Side-chain swaps in a minibinder against a DUF5615 protein

The target is a bacterial DUF5615 domain-containing protein.

Target sequence: MYDMRFLADMNISPLTVNTLKQEGFNVIRVSDLMPANTDDEIILPYAITNNYILITQDLDFTDMLALQGLTKPSVINIRLEYPTPARVARRVSDVVKNFQSELITGCVVSVDEISARYRLLPIKV

Starting binder sequence: NNKDKVSEDEVKLAKLTIRAAIKMEQKFKKQIKKEPTKKLKKKLKKAKKIIKILIEGIEEHKKGNDKKAKKKFKKGISMGADLILSLGQ

Every structure and outcome here reflects a computed prediction of the interface, and none has been measured in a lab.

1. With the starting binder as the template, the first mutant combines Glu8Gln in helix 1 and Leu40Ala in helix 2. Neither original residue has a steady contact with the target. The pair is predicted to be very harmful. The replacements make no steady contact either, so the interface offers no explanation, though losing the leucine might weaken the binder's own fold.

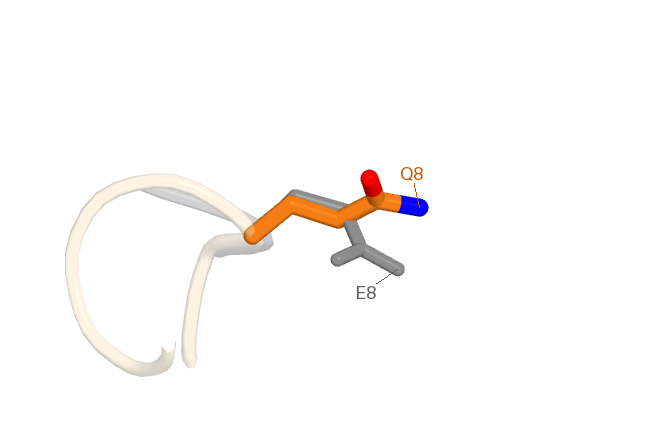
The binder's Glu8Gln swap, with no target residue near enough to draw; close-ups show old side chains in gray, new ones in orange and target residues in blue. Throughout, dashed lines are the polar contacts of just the one model drawn; the description keeps to bonds found in a majority of the models.

2. Ala20Gly removes a helix 1 methyl group that rests against the target's Ile42. The mutant is predicted to bind far worse. It cannot be placed on the target with confidence, perhaps because glycine gives up a snug nonpolar contact and also loosens the helix.

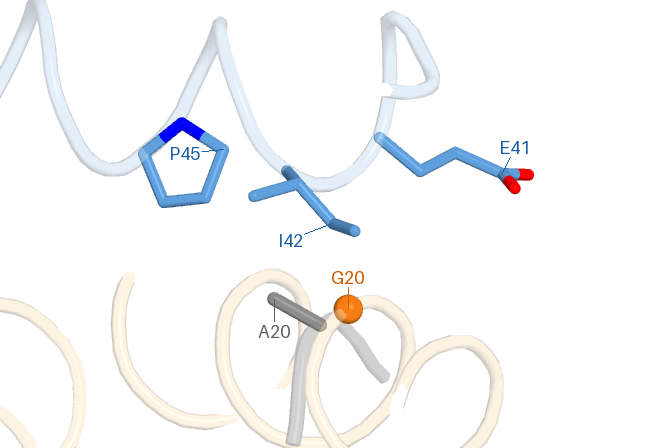
Ala20Gly beside the target's Glu41, Ile42 and Pro45.

3. Gln26Glu puts a negative charge at a helix 1 position with no lasting target contact. The swap is predicted to be harmless but brings no gain, so it is not kept. Glutamate also stays clear of the target, which probably explains the tolerance.

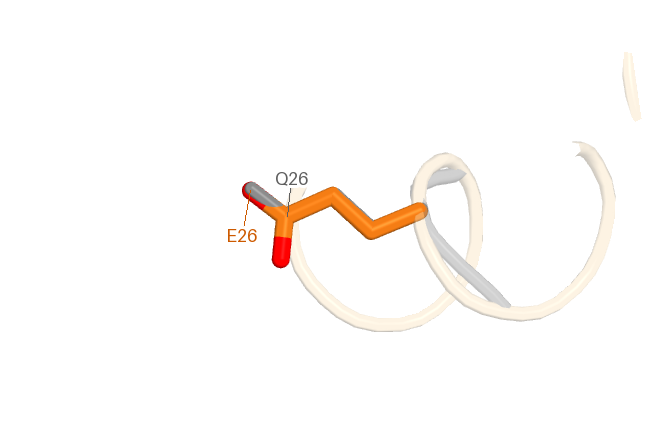
Gln26Glu, with no target residue close enough to show.

4. Ala20Met puts a long, flexible side chain where alanine meets the target's Ile42. The calculation strongly disfavors it. No reliable binding arrangement emerges. Together with the glycine result, this suggests a space that suits a methyl group and has little room for more.

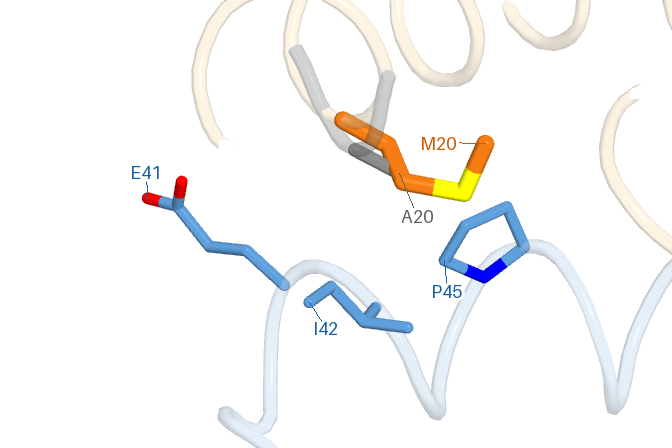
Ala20Met with Glu41, Ile42 and Pro45 of the target.

5. Leu85Ala shortens a helix 3 residue lying against the target's Leu33 and Tyr46. Predicted binding is about the same, and the template keeps its leucine. Alanine only grazes those two residues, while the binder's Ala81 shifts from the target's Tyr46 to Thr49. The leucine's contacts appear dispensable.

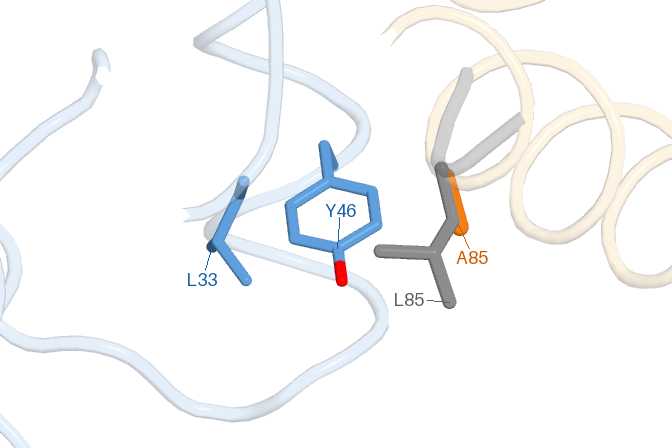
Leu85Ala next to the target's Leu33 and Tyr46.

6. Asp9Ser replaces a helix 1 aspartate that touches and hydrogen-bonds to the target's Thr71. This swap is predicted to be very harmful. The binder's placement becomes uncertain. Serine can form hydrogen bonds too, but it is shorter and uncharged, and may be a poor partner for this loop threonine.

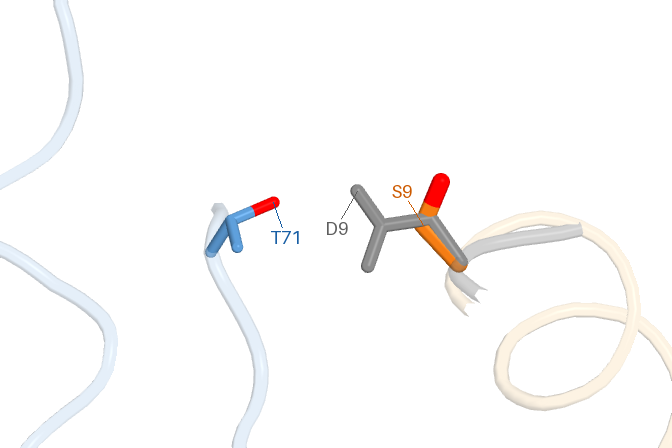
Asp9Ser near the target's Thr71, with the mutant laid onto the template's pose.

7. Arg19Thr comes paired with Gly88Ile. The helix 1 arginine forms a salt bridge with the target's Glu41, while the loop glycine brushes the target's Leu33, Met34 and Pro35. The mutant is predicted to bind far worse, and it yields no dependable complex. Isoleucine might crowd the target, or threonine might suit the helix poorly, but the effects cannot be separated.

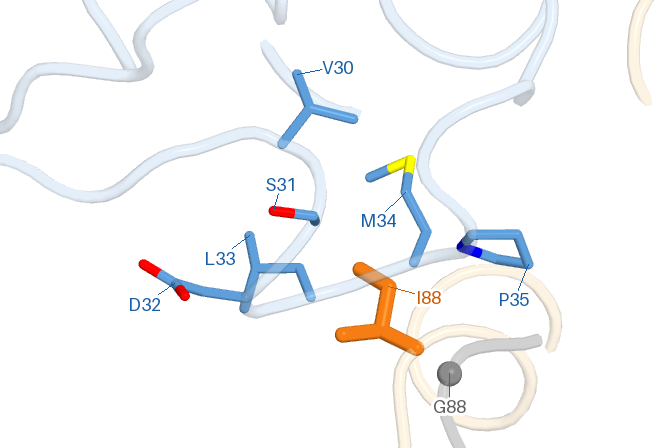
Gly88Ile overlaid on the template's pose, beside target residues Val30 through Pro35.

8. Lys27Asn alters a helix 1 residue at the fringe of the target's Asn37 and Thr38. The calculation disfavors it. The binder adopts a different pose, with the asparagine touching the target's terminal Val125 and hydrogen-bonding to its backbone. Lysine may help set the original orientation.

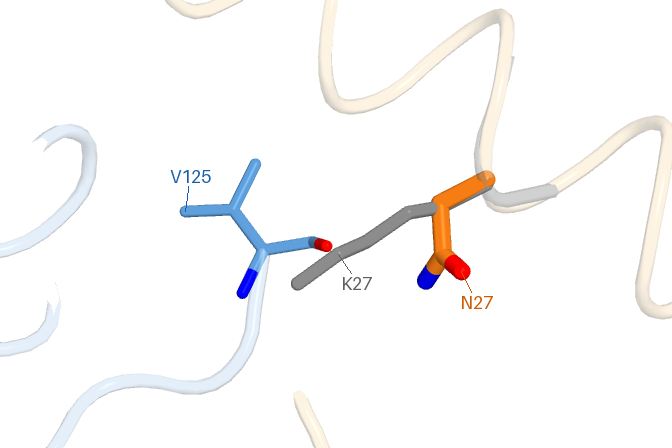
Lys27Asn and the target's Val125, with the old binder laid onto the new pose.

9. Ser7Lys, at a loop position without steady target contact, joins Asp9Ser, which replaces the hydrogen-bond partner of the target's Thr71. Together they are predicted to be very harmful, and the binder finds no convincing position. Asp9Ser does similar damage alone, so it is the likely cause, and the added lysine offers no rescue.

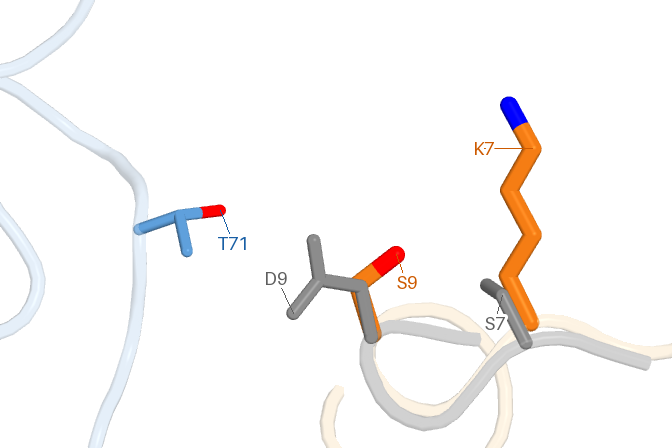
Asp9Ser and Ser7Lys superimposed on the template's pose, with the target's Thr71.

10. Ala20Tyr and Ile84Phe introduce two aromatic rings. The alanine touches the target's Ile42, and the helix 3 isoleucine nestles among the target's Met34, Ile42 and Tyr46. This mutant is strongly disfavored by the calculation. Its docking is unresolved. Either ring could overfill this nonpolar patch, and Ala20Met already suggests that position 20 is cramped.

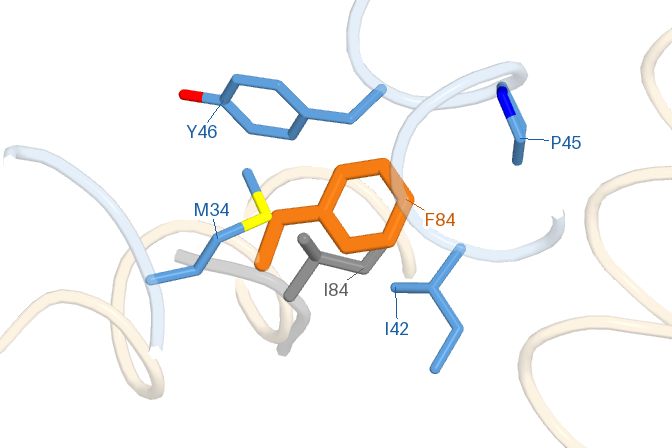
Ile84Phe laid onto the template's pose, among the target's Met34, Ile42, Pro45 and Tyr46.

11. Lys23His changes a helix 1 lysine that lies along the target's Asp39, Glu41 and Ile42 and forms salt bridges with both acids. The mutant is predicted to bind much worse. No trustworthy pose remains. Histidine is shorter, stiffer and mostly neutral, so it probably replaces neither lysine's reach nor its charge.

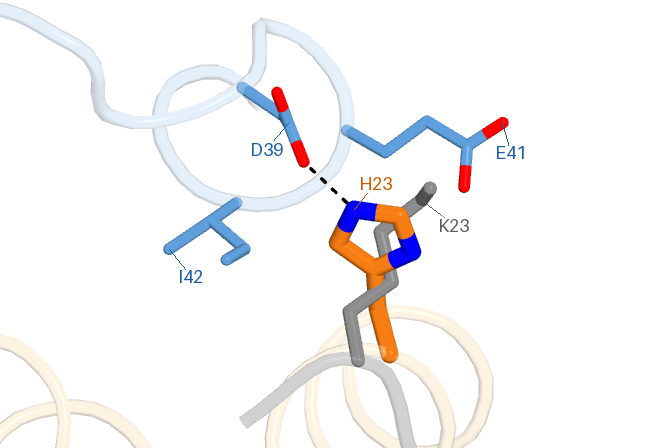
Lys23His alongside the target's Asp39, Glu41 and Ile42.

12. Gly80Ala adds a methyl group in helix 3, where glycine has no steady target contact. The swap is predicted to be helpful, and this mutant becomes the template. Alanine makes no steady contact either, so the benefit may come from within the binder, since alanine supports a helix better than glycine does.

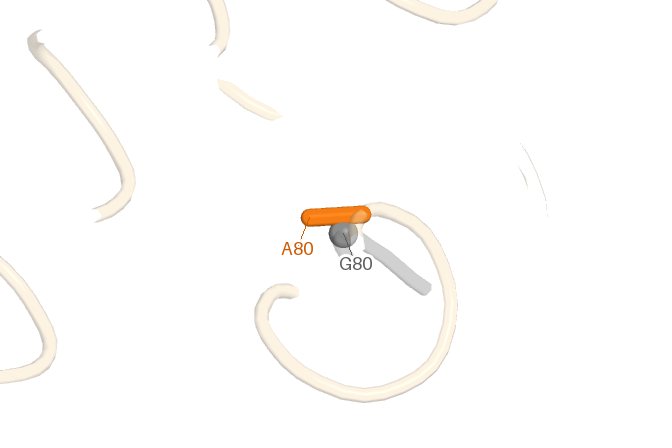
Gly80Ala, with no target residue within drawing range.

13. Arg19Tyr and Lys27Val remove two positive charges from helix 1. In the current template, the arginine hydrogen-bonds to the target's Gln68 and the lysine forms a salt bridge with the target's Asp39. The combination is predicted to be very harmful, leaving the complex ill defined. Losing the lysine fits the Lys27Asn result, though the bulky tyrosine could also contribute.

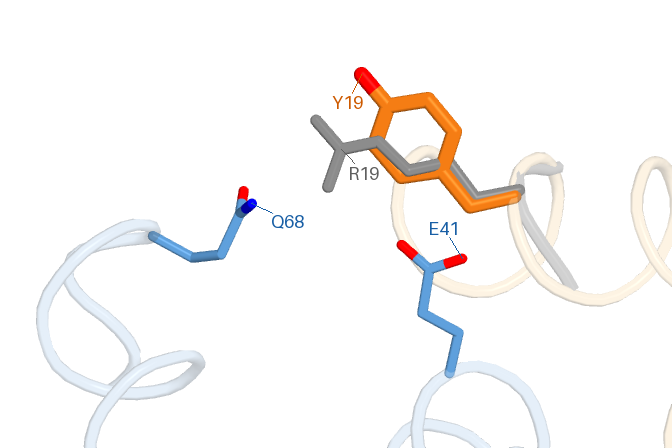
Arg19Tyr placed on the template's pose, near the target's Glu41 and Gln68.

14. Ala81Ser adds a hydroxyl to a helix 3 residue that sits against the target's Tyr46. The calculation favors it, and it joins Gly80Ala in the template. Serine touches the same tyrosine, so the contacts do not explain the gain.

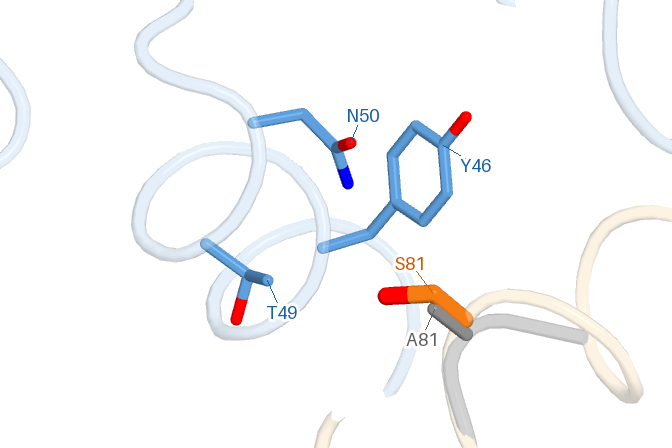
Ala81Ser by the target's Tyr46, Thr49 and Asn50.

15. Glu10Asp shortens a helix 1 residue with no steady target contact, while Ser81Leu enlarges the one touching the target's Tyr46. The pair is predicted to be harmless, with no advantage, and the template stands. Leucine reaches both Tyr46 and Thr49 on the target. That gain may be offset elsewhere: the binder's Asp9 and Leu16 lose close packing with the target's Thr71 and Pro45, respectively, and its Lys23 loses the salt bridge to the target's Asp39.

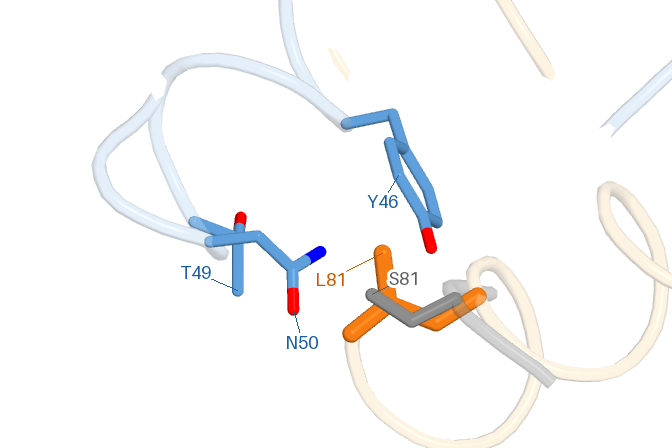
Ser81Leu with target residues Tyr46, Thr49 and Asn50.

16. Gly88Ser gives a small side chain to the loop residue skimming the target's Leu33, Met34 and Pro35. Predicted binding is essentially unchanged, so glycine stays. Serine makes the same glancing contacts, suggesting that it fits here but adds little.

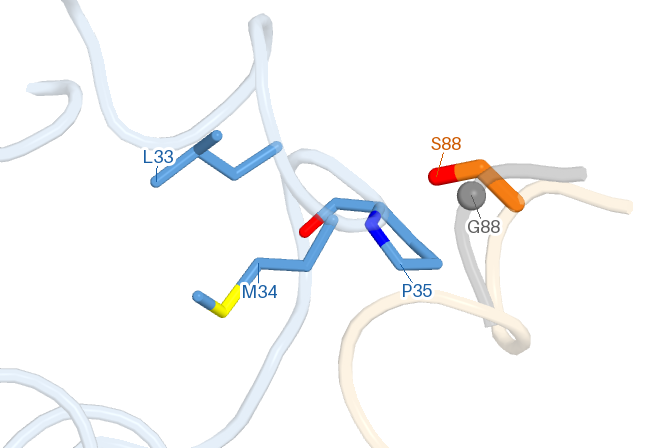
Gly88Ser near the target's Leu33, Met34 and Pro35.

17. Pro36Ala replaces a binder loop proline that has no regular contact with the target. The calculation strongly disfavors the swap. Alanine has no such contact either, so the cause is probably indirect. Proline's rigid ring may shape the turn that positions the helices.

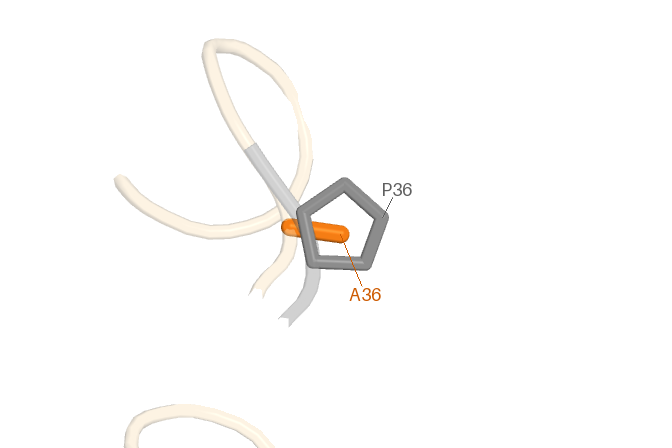
Pro36Ala, with no target residue near enough to appear.

18. Arg19Leu is combined with Ser81Met. The arginine now only brushes the target's Glu41 and Gln68, and the serine contacts the target's Tyr46. This mutant is predicted to bind better and becomes the template. Leucine lies against the target's Glu41, and methionine spans its Tyr46 and Thr49. Meanwhile, the binder's Lys23 loses both salt bridges and its Leu16 loses contact with the target's Pro45. Added nonpolar packing may outweigh those losses, but neither swap can be credited alone.

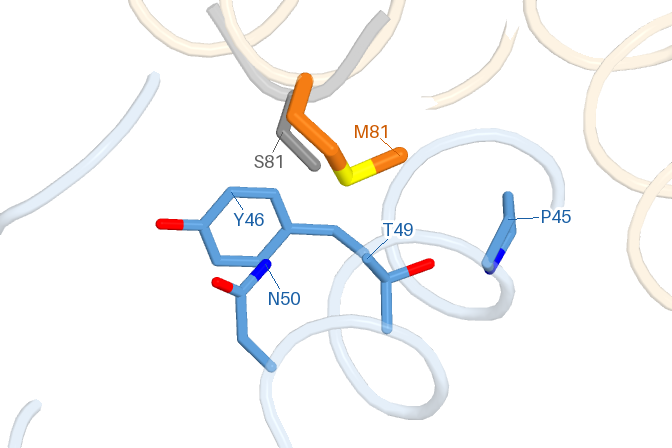
Ser81Met amid the target's Pro45, Tyr46, Thr49 and Asn50.

The best design carries Arg19Leu, Gly80Ala and Ala81Met, the last by way of serine. It is predicted to bind far better than the starting binder, and its interface is modelled with confidence.

Final binder sequence: NNKDKVSEDEVKLAKLTILAAIKMEQKFKKQIKKEPTKKLKKKLKKAKKIIKILIEGIEEHKKGNDKKAKKKFKKGISMAMDLILSLGQ

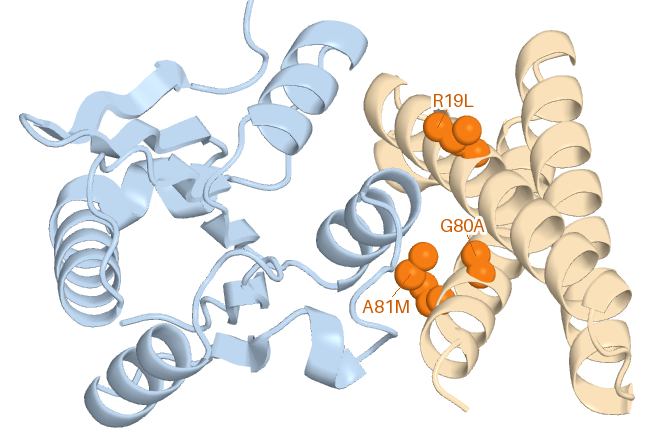
The whole final complex, with the target in pale blue, the binder in pale orange and side chains that differ from the start as orange spheres.

The predictions favor a binder that covers the target's helix around Ile42, Pro45 and Tyr46, along with the neighboring loops, with nonpolar side chains. From binder helix 1, Leu13 meets the target's Pro45 and Ile48, Leu16 meets its Leu44 and Leu70, Leu19 meets its Glu41, and Ala20 and Met24 share its Ile42. From binder helix 3, Ile77, Met81 and Ile84 together cover the target's Thr49, Tyr46, Ile42 and Met34. Binder position 20 does best with alanine, whereas 81 accepts several sizes and 85 tolerates trimming.

Around that patch, the favored design keeps polar anchors: Asp9 for the target's Thr71, Lys12 for the backbone of its Gln68 and Gly69, and Lys27 for its Asp39. The binder's Lys23 stays against the target's Glu41 and Ile42 even without salt bridges, so its length may matter as well as its charge. Within the binder, the predictions prefer alanine at 80 and proline at 36. They argue against glycine or bulk at 20, serine at 9, histidine at 23 and asparagine at 27. Phenylalanine at 84, isoleucine at 88, threonine or tyrosine at 19, glutamine at 8 and alanine at 40 also call for caution, although each is disfavored only as part of a pair.